# A minibinder on the sheet of a Velvet domain

The starting design is a 79-residue minibinder that lays its strands against a sheet of its target, a Velvet domain-containing protein from Trichoderma. All structures and effects on binding here are computed, and none has been measured.

Target sequence: MATIQISSQPAEANAGKTLNPGLTLQQQLEPEPILYFAHAVLLDTAGNEVSGVLQGNKSATGMSAGGGLRYTFADLTITTPGQYYILVNIFRSANGATLLGNAKSNMITVV

Starting design: MKKFLAIEVEDLKKGTSVVTVDGEKIDLSKSTVKYDDEKKTLKIITESGKVILGRKIDNVDIVYDDKGNKFYVFSLEEN

Modelled complex:
Amino acid sequence: MATIQISSQPAEANAGKTLNPGLTLQQQLEPEPILYFAHAVLLDTAGNEVSGVLQGNKSATGMSAGGGLRYTFADLTITTPGQYYILVNIFRSANGATLLGNAKSNMITVV
Amino acid sequence: MKKFLAIEVEDLKKGTSVVTVDGEKIDLSKSTVKYDDEKKTLKIITESGKVILGRKIDNVDIVYDDKGNKFYVFSLEEN
């Protein structure tokens, strides 16, 4: 299985403000000429999905970088203060979508 | 931990693709996908009527790729 790593993320954020730095992931693989995309999901500290709180563009297309694929989420916002993880699912799509794996961020404290 | 399933909207209409759930490939050309928004359930049912996937849905999101293809991403309750 390809290795997926979150290479950049914030540790803290202000509620309603764009995350800075944004979320960036690197996937180590030899990409095929097919679609790869990532989908971001917000989790609370118990690991439960939190609805309606993560806003912005929650999808990212894999772009060739560093001998693999890079996924960038540049406009995410968390609207409610609290402590969260962002879980990112990475899919390949060629006559159907297949989950390749995921990665969970370090905790993000939102004030 | 596999709690997510992505299905391209056009694949649902055509029934011509394969999706992977928990490492198992499911051929949609021989199956019916039913999502019940009121009950928050997703079912994949064979031509013979056998339910090969029946899961509660925590969430469903809509995402687009860079070519404009539309996908549903289902967040499935853990077994």

Residues belong to the binder unless marked as the target's. Phe4 and Ala6, on strand 1, cover target Val41, Leu87, Asn89 and Phe91. Val63, Phe71 and Val73, on strands 6 and 7, gather around target Leu35, Phe37 and His39, while Asn59 and Asp61 make polar contacts nearby. Each candidate is built from and compared with the reference, the best design so far.

## Strand 1 and the central packing

Under Ala6 to Tyr, Asn59 to Ser and Asp66 to Gly, predicted affinity moves sharply downward. The original residues touch target Phe91, Glu49 and Thr61, respectively. The candidate has no reliable placement, so its contacts are unknown, but tyrosine may be too bulky for alanine's space.

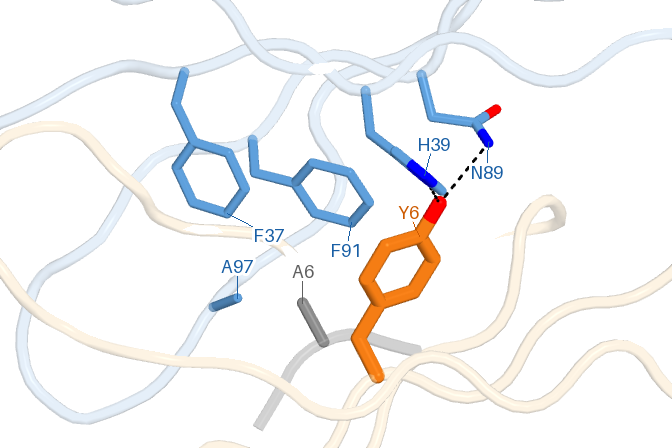
Ala6 to Tyr near target Phe37 and Phe91, with the old side chain gray, the new one orange and target residues blue. The close-ups each come from a single predicted structure, whose polar contacts are dashed; the description keeps to bonds found in a majority of the models.

For Phe4 to Leu, Asp61 to Pro and Phe71 to Leu, the prediction is that binding is far down. Two interface rings disappear, along with Asp61's hydrogen bond to target His39 and salt bridge to target Lys58. No dependable pose emerges, and proline may also disturb strand 6.

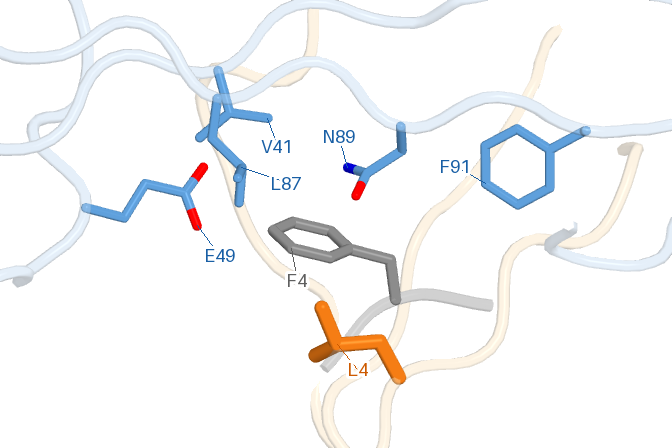
Phe4 to Leu, overlaid on the reference pose, near target Val41, Leu87 and Asn89.

Phe4 to Val with Ala6 to Phe is modeled next, and it appears to impair binding. The fit becomes uncertain. A ring at position 6, beside target Phe91, may be no substitute for the one covering target Val41 and Leu87.

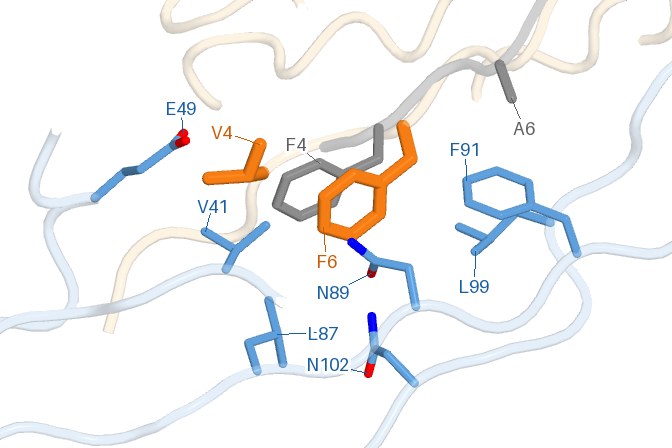
Phe4 to Val and Ala6 to Phe, overlaid on the reference pose, near target Val41, Leu87 and Phe91.

Lys2 to Glu, Ala6 to Ile and Phe71 to Tyr give impaired binding in the model. Lys2 has no lasting contact to lose, so crowding at target Phe91 or an added hydroxyl near target Leu35 and Phe37 seems the likelier cause. The pose is too uncertain to tell.

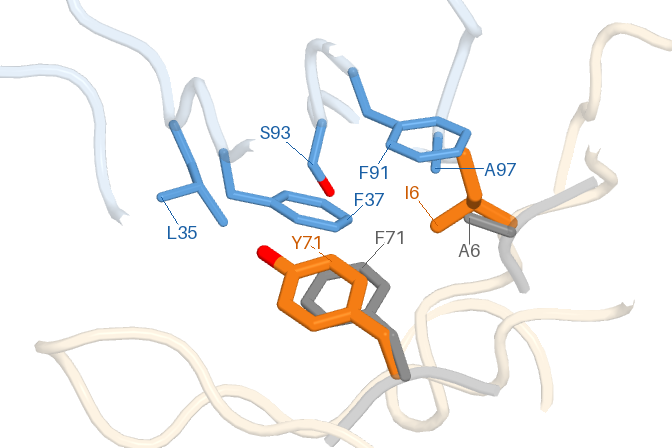
Phe71 to Tyr and Ala6 to Ile, overlaid on the reference pose, near target Leu35, Phe37 and Phe91.

The candidate with Asp65 to Ser and Val73 to Ile is expected to bind more strongly than the reference. Ser65 still touches target Leu35, while Ile73, one carbon larger, keeps target His39 and Phe91 and also reaches target Phe37. Elsewhere, Asp66 gains a hydrogen bond to target Thr61, and Asp58 no longer sits near the like charge of target Glu49. Fuller packing and less repulsion may both help. Both replacements carry forward.

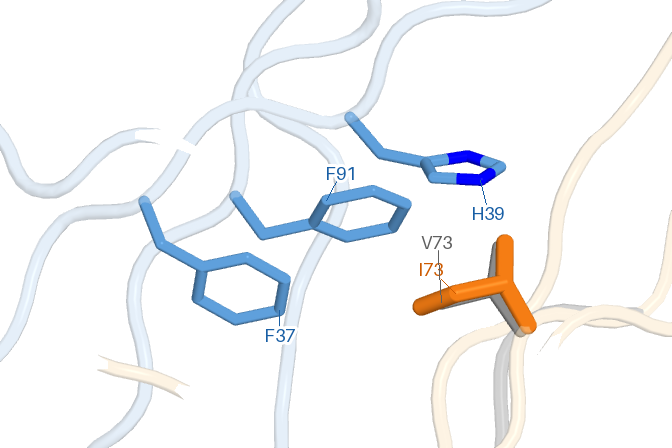
Val73 to Ile beside target Phe37, His39 and Phe91.

## Around target His39 and Phe91

Under Ala6 to Lys and Asp61 to Leu, computed affinity falls steeply. No clear pose remains. Leucine cannot reproduce aspartate's polar bonds to target His39 and Lys58, and lysine would bring a long, charged chain to a small nonpolar contact.

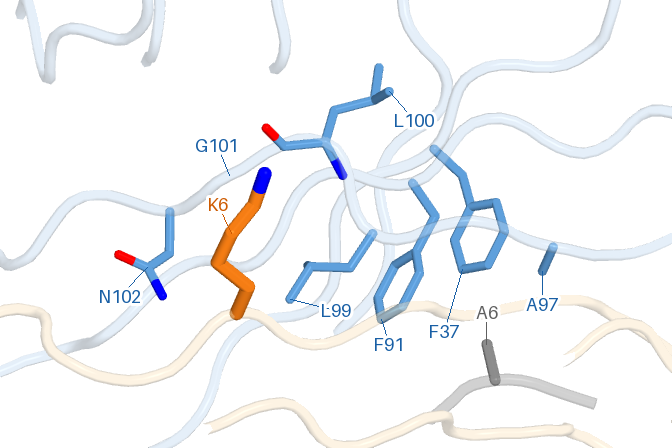
Ala6 to Lys, overlaid on the reference pose, near target Phe37, Phe91 and Ala97.

The call for Asp61 to Gln with Phe71 to Tyr is that predicted binding is far down. Glutamine can form hydrogen bonds but lacks the charge to pair with target Lys58. With the complex unresolved and the ring over target Leu35 also altered, neither replacement can take sole blame.

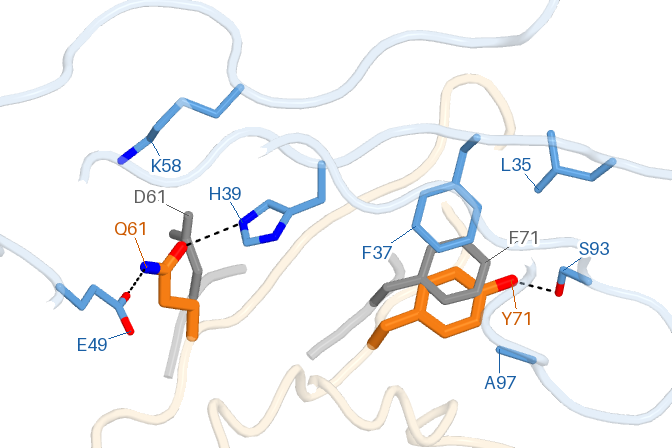
Phe71 to Tyr and Asp61 to Gln near target Leu35, Phe37, His39 and Lys58.

When Thr20 to Ile and Val63 to Ser are modeled, they appear to impair binding severely. Thr20 only grazes target Ala97 and Thr98, whereas Val63 rests on target His39 and Ser59. Losing valine's packing is a plausible cause, though the candidate cannot be placed reliably.

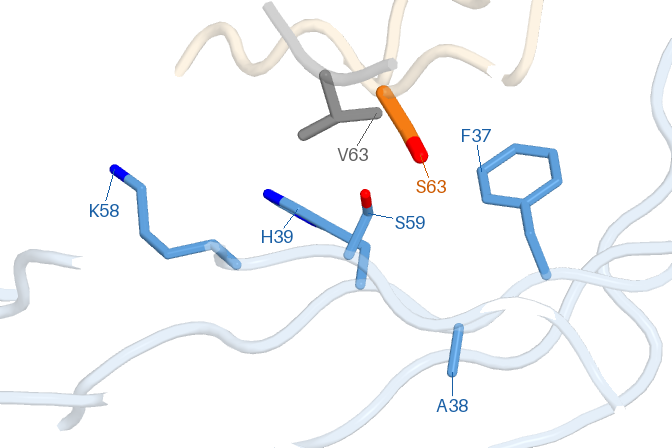
Val63 to Ser, overlaid on the reference pose, near target Phe37, His39 and Ser59.

For Ala6 to Tyr with Ile73 to Gln, the model returns greatly impaired binding. Both original residues touch target Phe91. Extra bulk on one side and a polar amide on the other may explain why no convincing fit is found.

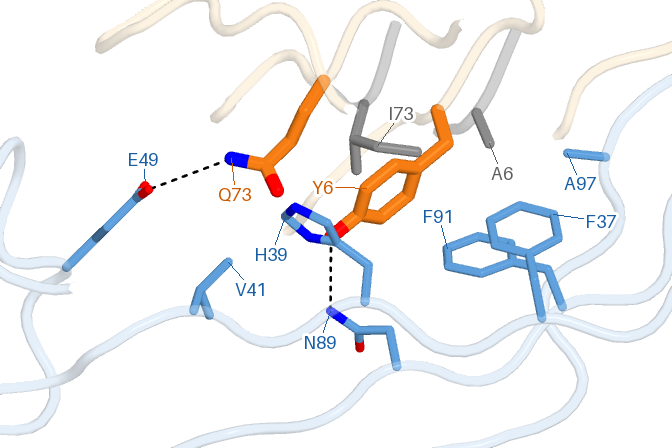
Ile73 to Gln and Ala6 to Tyr around target Phe37, His39 and Phe91.

The candidate with Asp11 to Leu and Ile73 to Glu is expected to bind much more weakly than the reference. Its position is uncertain. Asp11, in the helix, merely brushes target Asn95 and Gly96, so the likelier cost is burying a charge among the target rings that Ile73 covers.

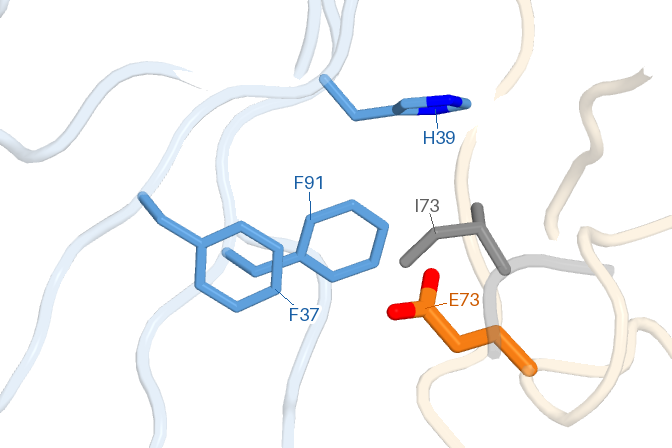
Ile73 to Glu, overlaid on the reference pose, beside target Phe37, His39 and Phe91.

## Strand 1 and the flanking loops

Under Phe4 to Ile and Asn59 to Phe, predicted affinity drops a long way. Ile4 keeps target Asn89 and meets target Phe91, but leaves target Val41 and Leu87. Phe59 loses the hydrogen bond to target Glu49 and finds no stable partner. Either loss could matter.

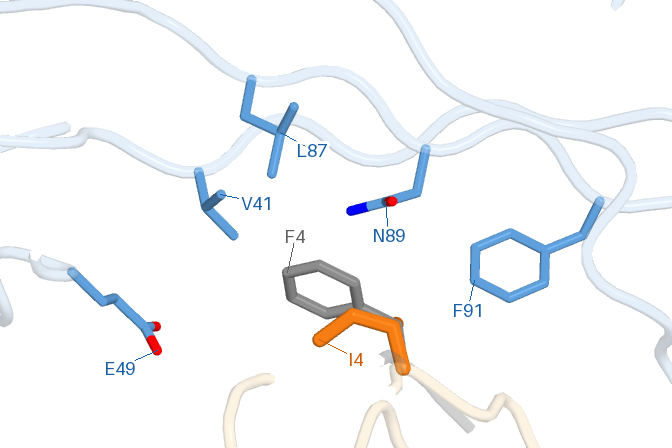
Phe4 to Ile near target Val41, Leu87, Asn89 and Phe91.

For Phe4 to Tyr, Ser17 to Gly and Ser65 to Met, the prediction is that binding is up. Tyr4 keeps a ring on target Leu87 and Asn89, and Gly17 gives up only glancing contacts. Met65 extends beyond target Leu35 to target Phe37 and Thr61, and Thr20 gains a hydrogen bond to target Thr98. These gains may outweigh the backbone hydrogen bonds lost at target Ser59, Thr61 and Asn95. All three replacements enter the reference.

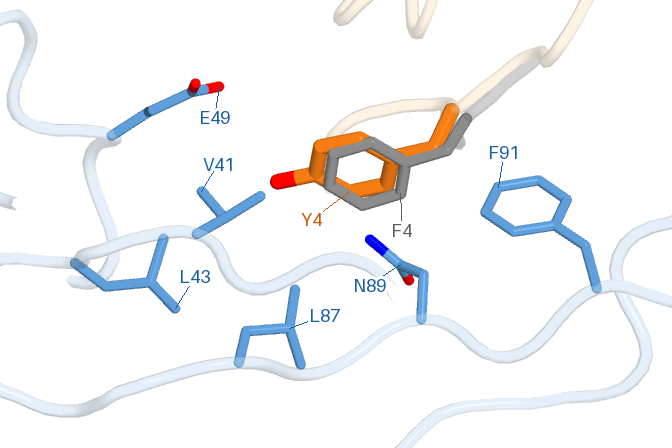
Phe4 to Tyr near target Val41, Leu87 and Asn89.

Modeling Ala6 to Pro with Val18 to Ser suggests enhanced binding. Pro6 keeps alanine's contact with target Phe91 and adds target Phe37 and Ala97, so its compact ring seems to suit this space. Ser18 trades packing against target Asn95 for a hydrogen bond to that residue's backbone.

The binder also shifts: Tyr4 reaches target Val41, Asp58 hydrogen-bonds to target His39, and Ile57 takes over from Asn59 beside target Glu49, while Thr20 loses its hydrogen bond to target Thr98. The gain may reflect this whole rearrangement. Both replacements are kept.

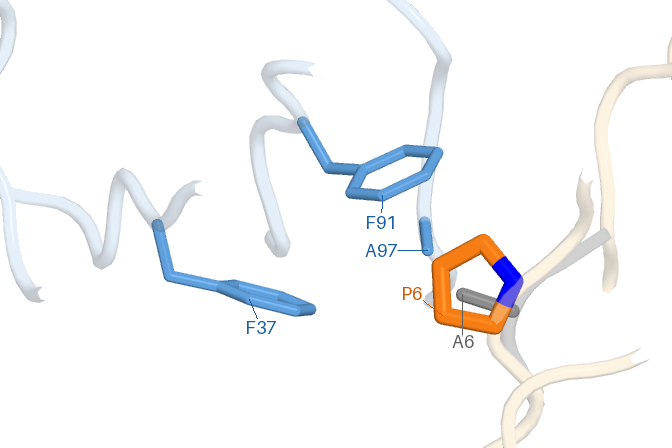
Ala6 to Pro beside target Phe37, Phe91 and Ala97.

## Across the face of the sheet

Ile73 to Ser with Ser75 to His gives severely impaired binding in the model. Ile73 now rests on target His39, and Ser75 only skims target Glu49. Without a trustworthy new pose, lost packing and crowding by histidine both remain possible.

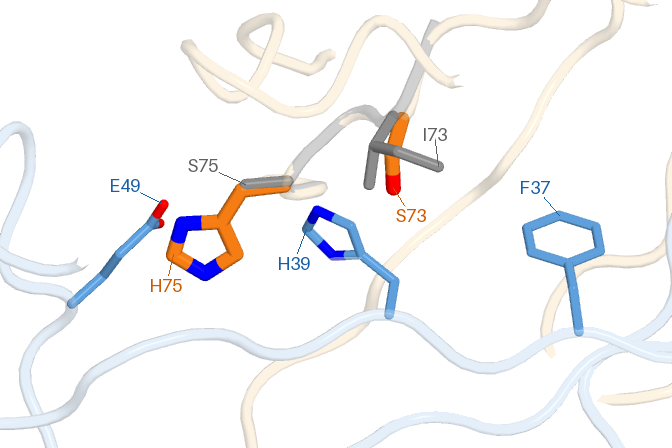
Ile73 to Ser and Ser75 to His, overlaid on the reference pose, near target Phe37, His39 and Glu49.

The candidate with Tyr4 to Phe and Tyr64 to His is expected to bind about as well as the reference. Phe4 stays on target Val41 and exchanges target Asn89 for Leu87. His64 still lies against target Ile34 and Leu35, without tyrosine's hydrogen bond to the target backbone. The rings may matter more than the hydroxyls. The reference stays unchanged.

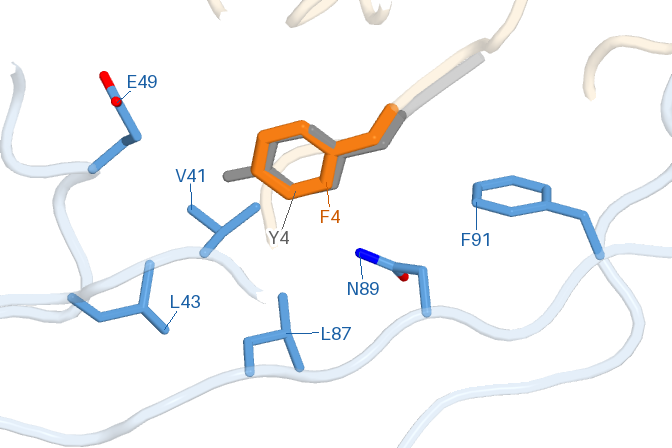
Tyr4 to Phe near target Val41, Leu87 and Asn89.

Under Val60 to Trp and Phe71 to Val, computed affinity moves far downward. Val60 touches target Phe37 and Ser59, whereas tryptophan lies on target His39 and Lys58. Val71 keeps target Phe37 but loses target Leu35 and Ser93. Tyr4 and Pro6 also lose contacts, suggesting a wider disruption that new packing elsewhere does not repay.

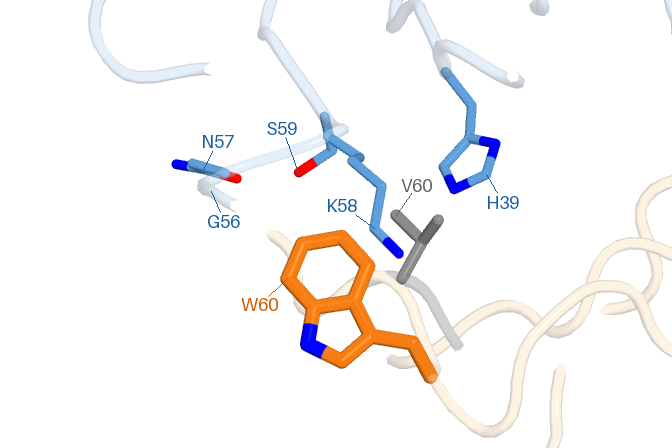
Val60 to Trp near target His39, Lys58 and Ser59, with the reference binder overlaid on the candidate's pose.

For Lys2 to Ile, Ile62 to Asn and Tyr64 to Met, predicted binding is sharply down. Position 2 loses only a faint contact with target Glu49. Asn62 hydrogen-bonds to target Ser59 instead of covering target Leu35 and Phe37, and Met64 leaves target Ile34 and Leu35 for target Thr61. The new polar bond seems a poor exchange for that nonpolar packing.

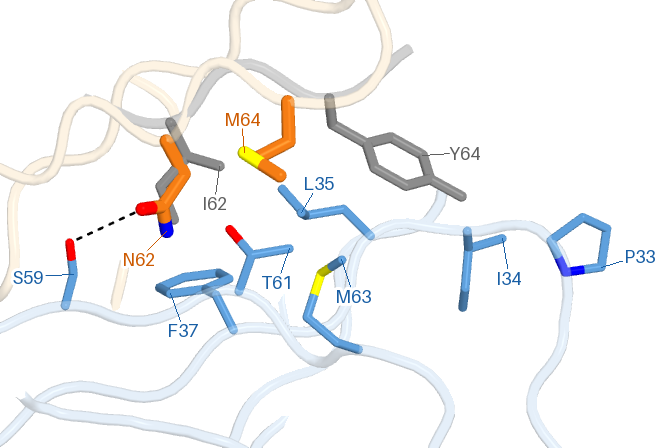
Ile62 to Asn and Tyr64 to Met near target Ile34, Leu35, Phe37, Ser59 and Thr61.

## The whole interface

The best design overall is the candidate that introduces Pro6 and Ser18. It also carries Tyr4, Gly17, Met65 and Ile73, and is predicted to bind far better than the start.

Final design: MKKYLPIEVEDLKKGTGSVTVDGEKIDLSKSTVKYDDEKKTLKIITESGKVILGRKIDNVDIVYMDKGNKFYIFSLEEN

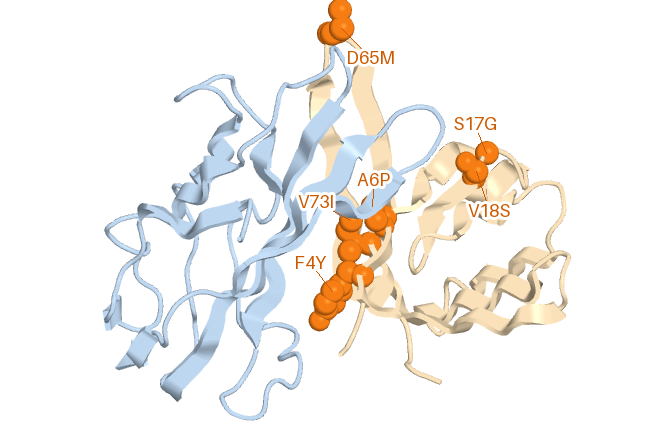
The final complex, with the target pale blue, the binder pale orange and side chains that differ from the start as orange spheres.

Because replacements always come in groups, preferences at single positions are inferences. The predictions favor an aromatic ring at position 4, beside target Val41, and compact proline at 6, against target Phe37 and Phe91. They favor Val60, Ile62 and Phe71 over the nonpolar patch of target Leu35 and Phe37, a ring at 64 beside target Ile34, and a branched nonpolar side chain at 73 against target His39.

Around this core, the favored design supplies polar partners. Ser18 and the backbone of Thr20 hydrogen-bond to the target backbone at Asn95 and Ala97, and Arg55 pairs with target Glu49. An aspartate engages target His39 and Lys58 in both poses, first from position 61 and finally from 58.

The predictions argue against bulky or charged residues at 6, smaller aliphatic ones at 4 or 71, tyrosine at 71, tryptophan at 60, polar residues at 62 or 73, and removing the aspartate that faces target Lys58.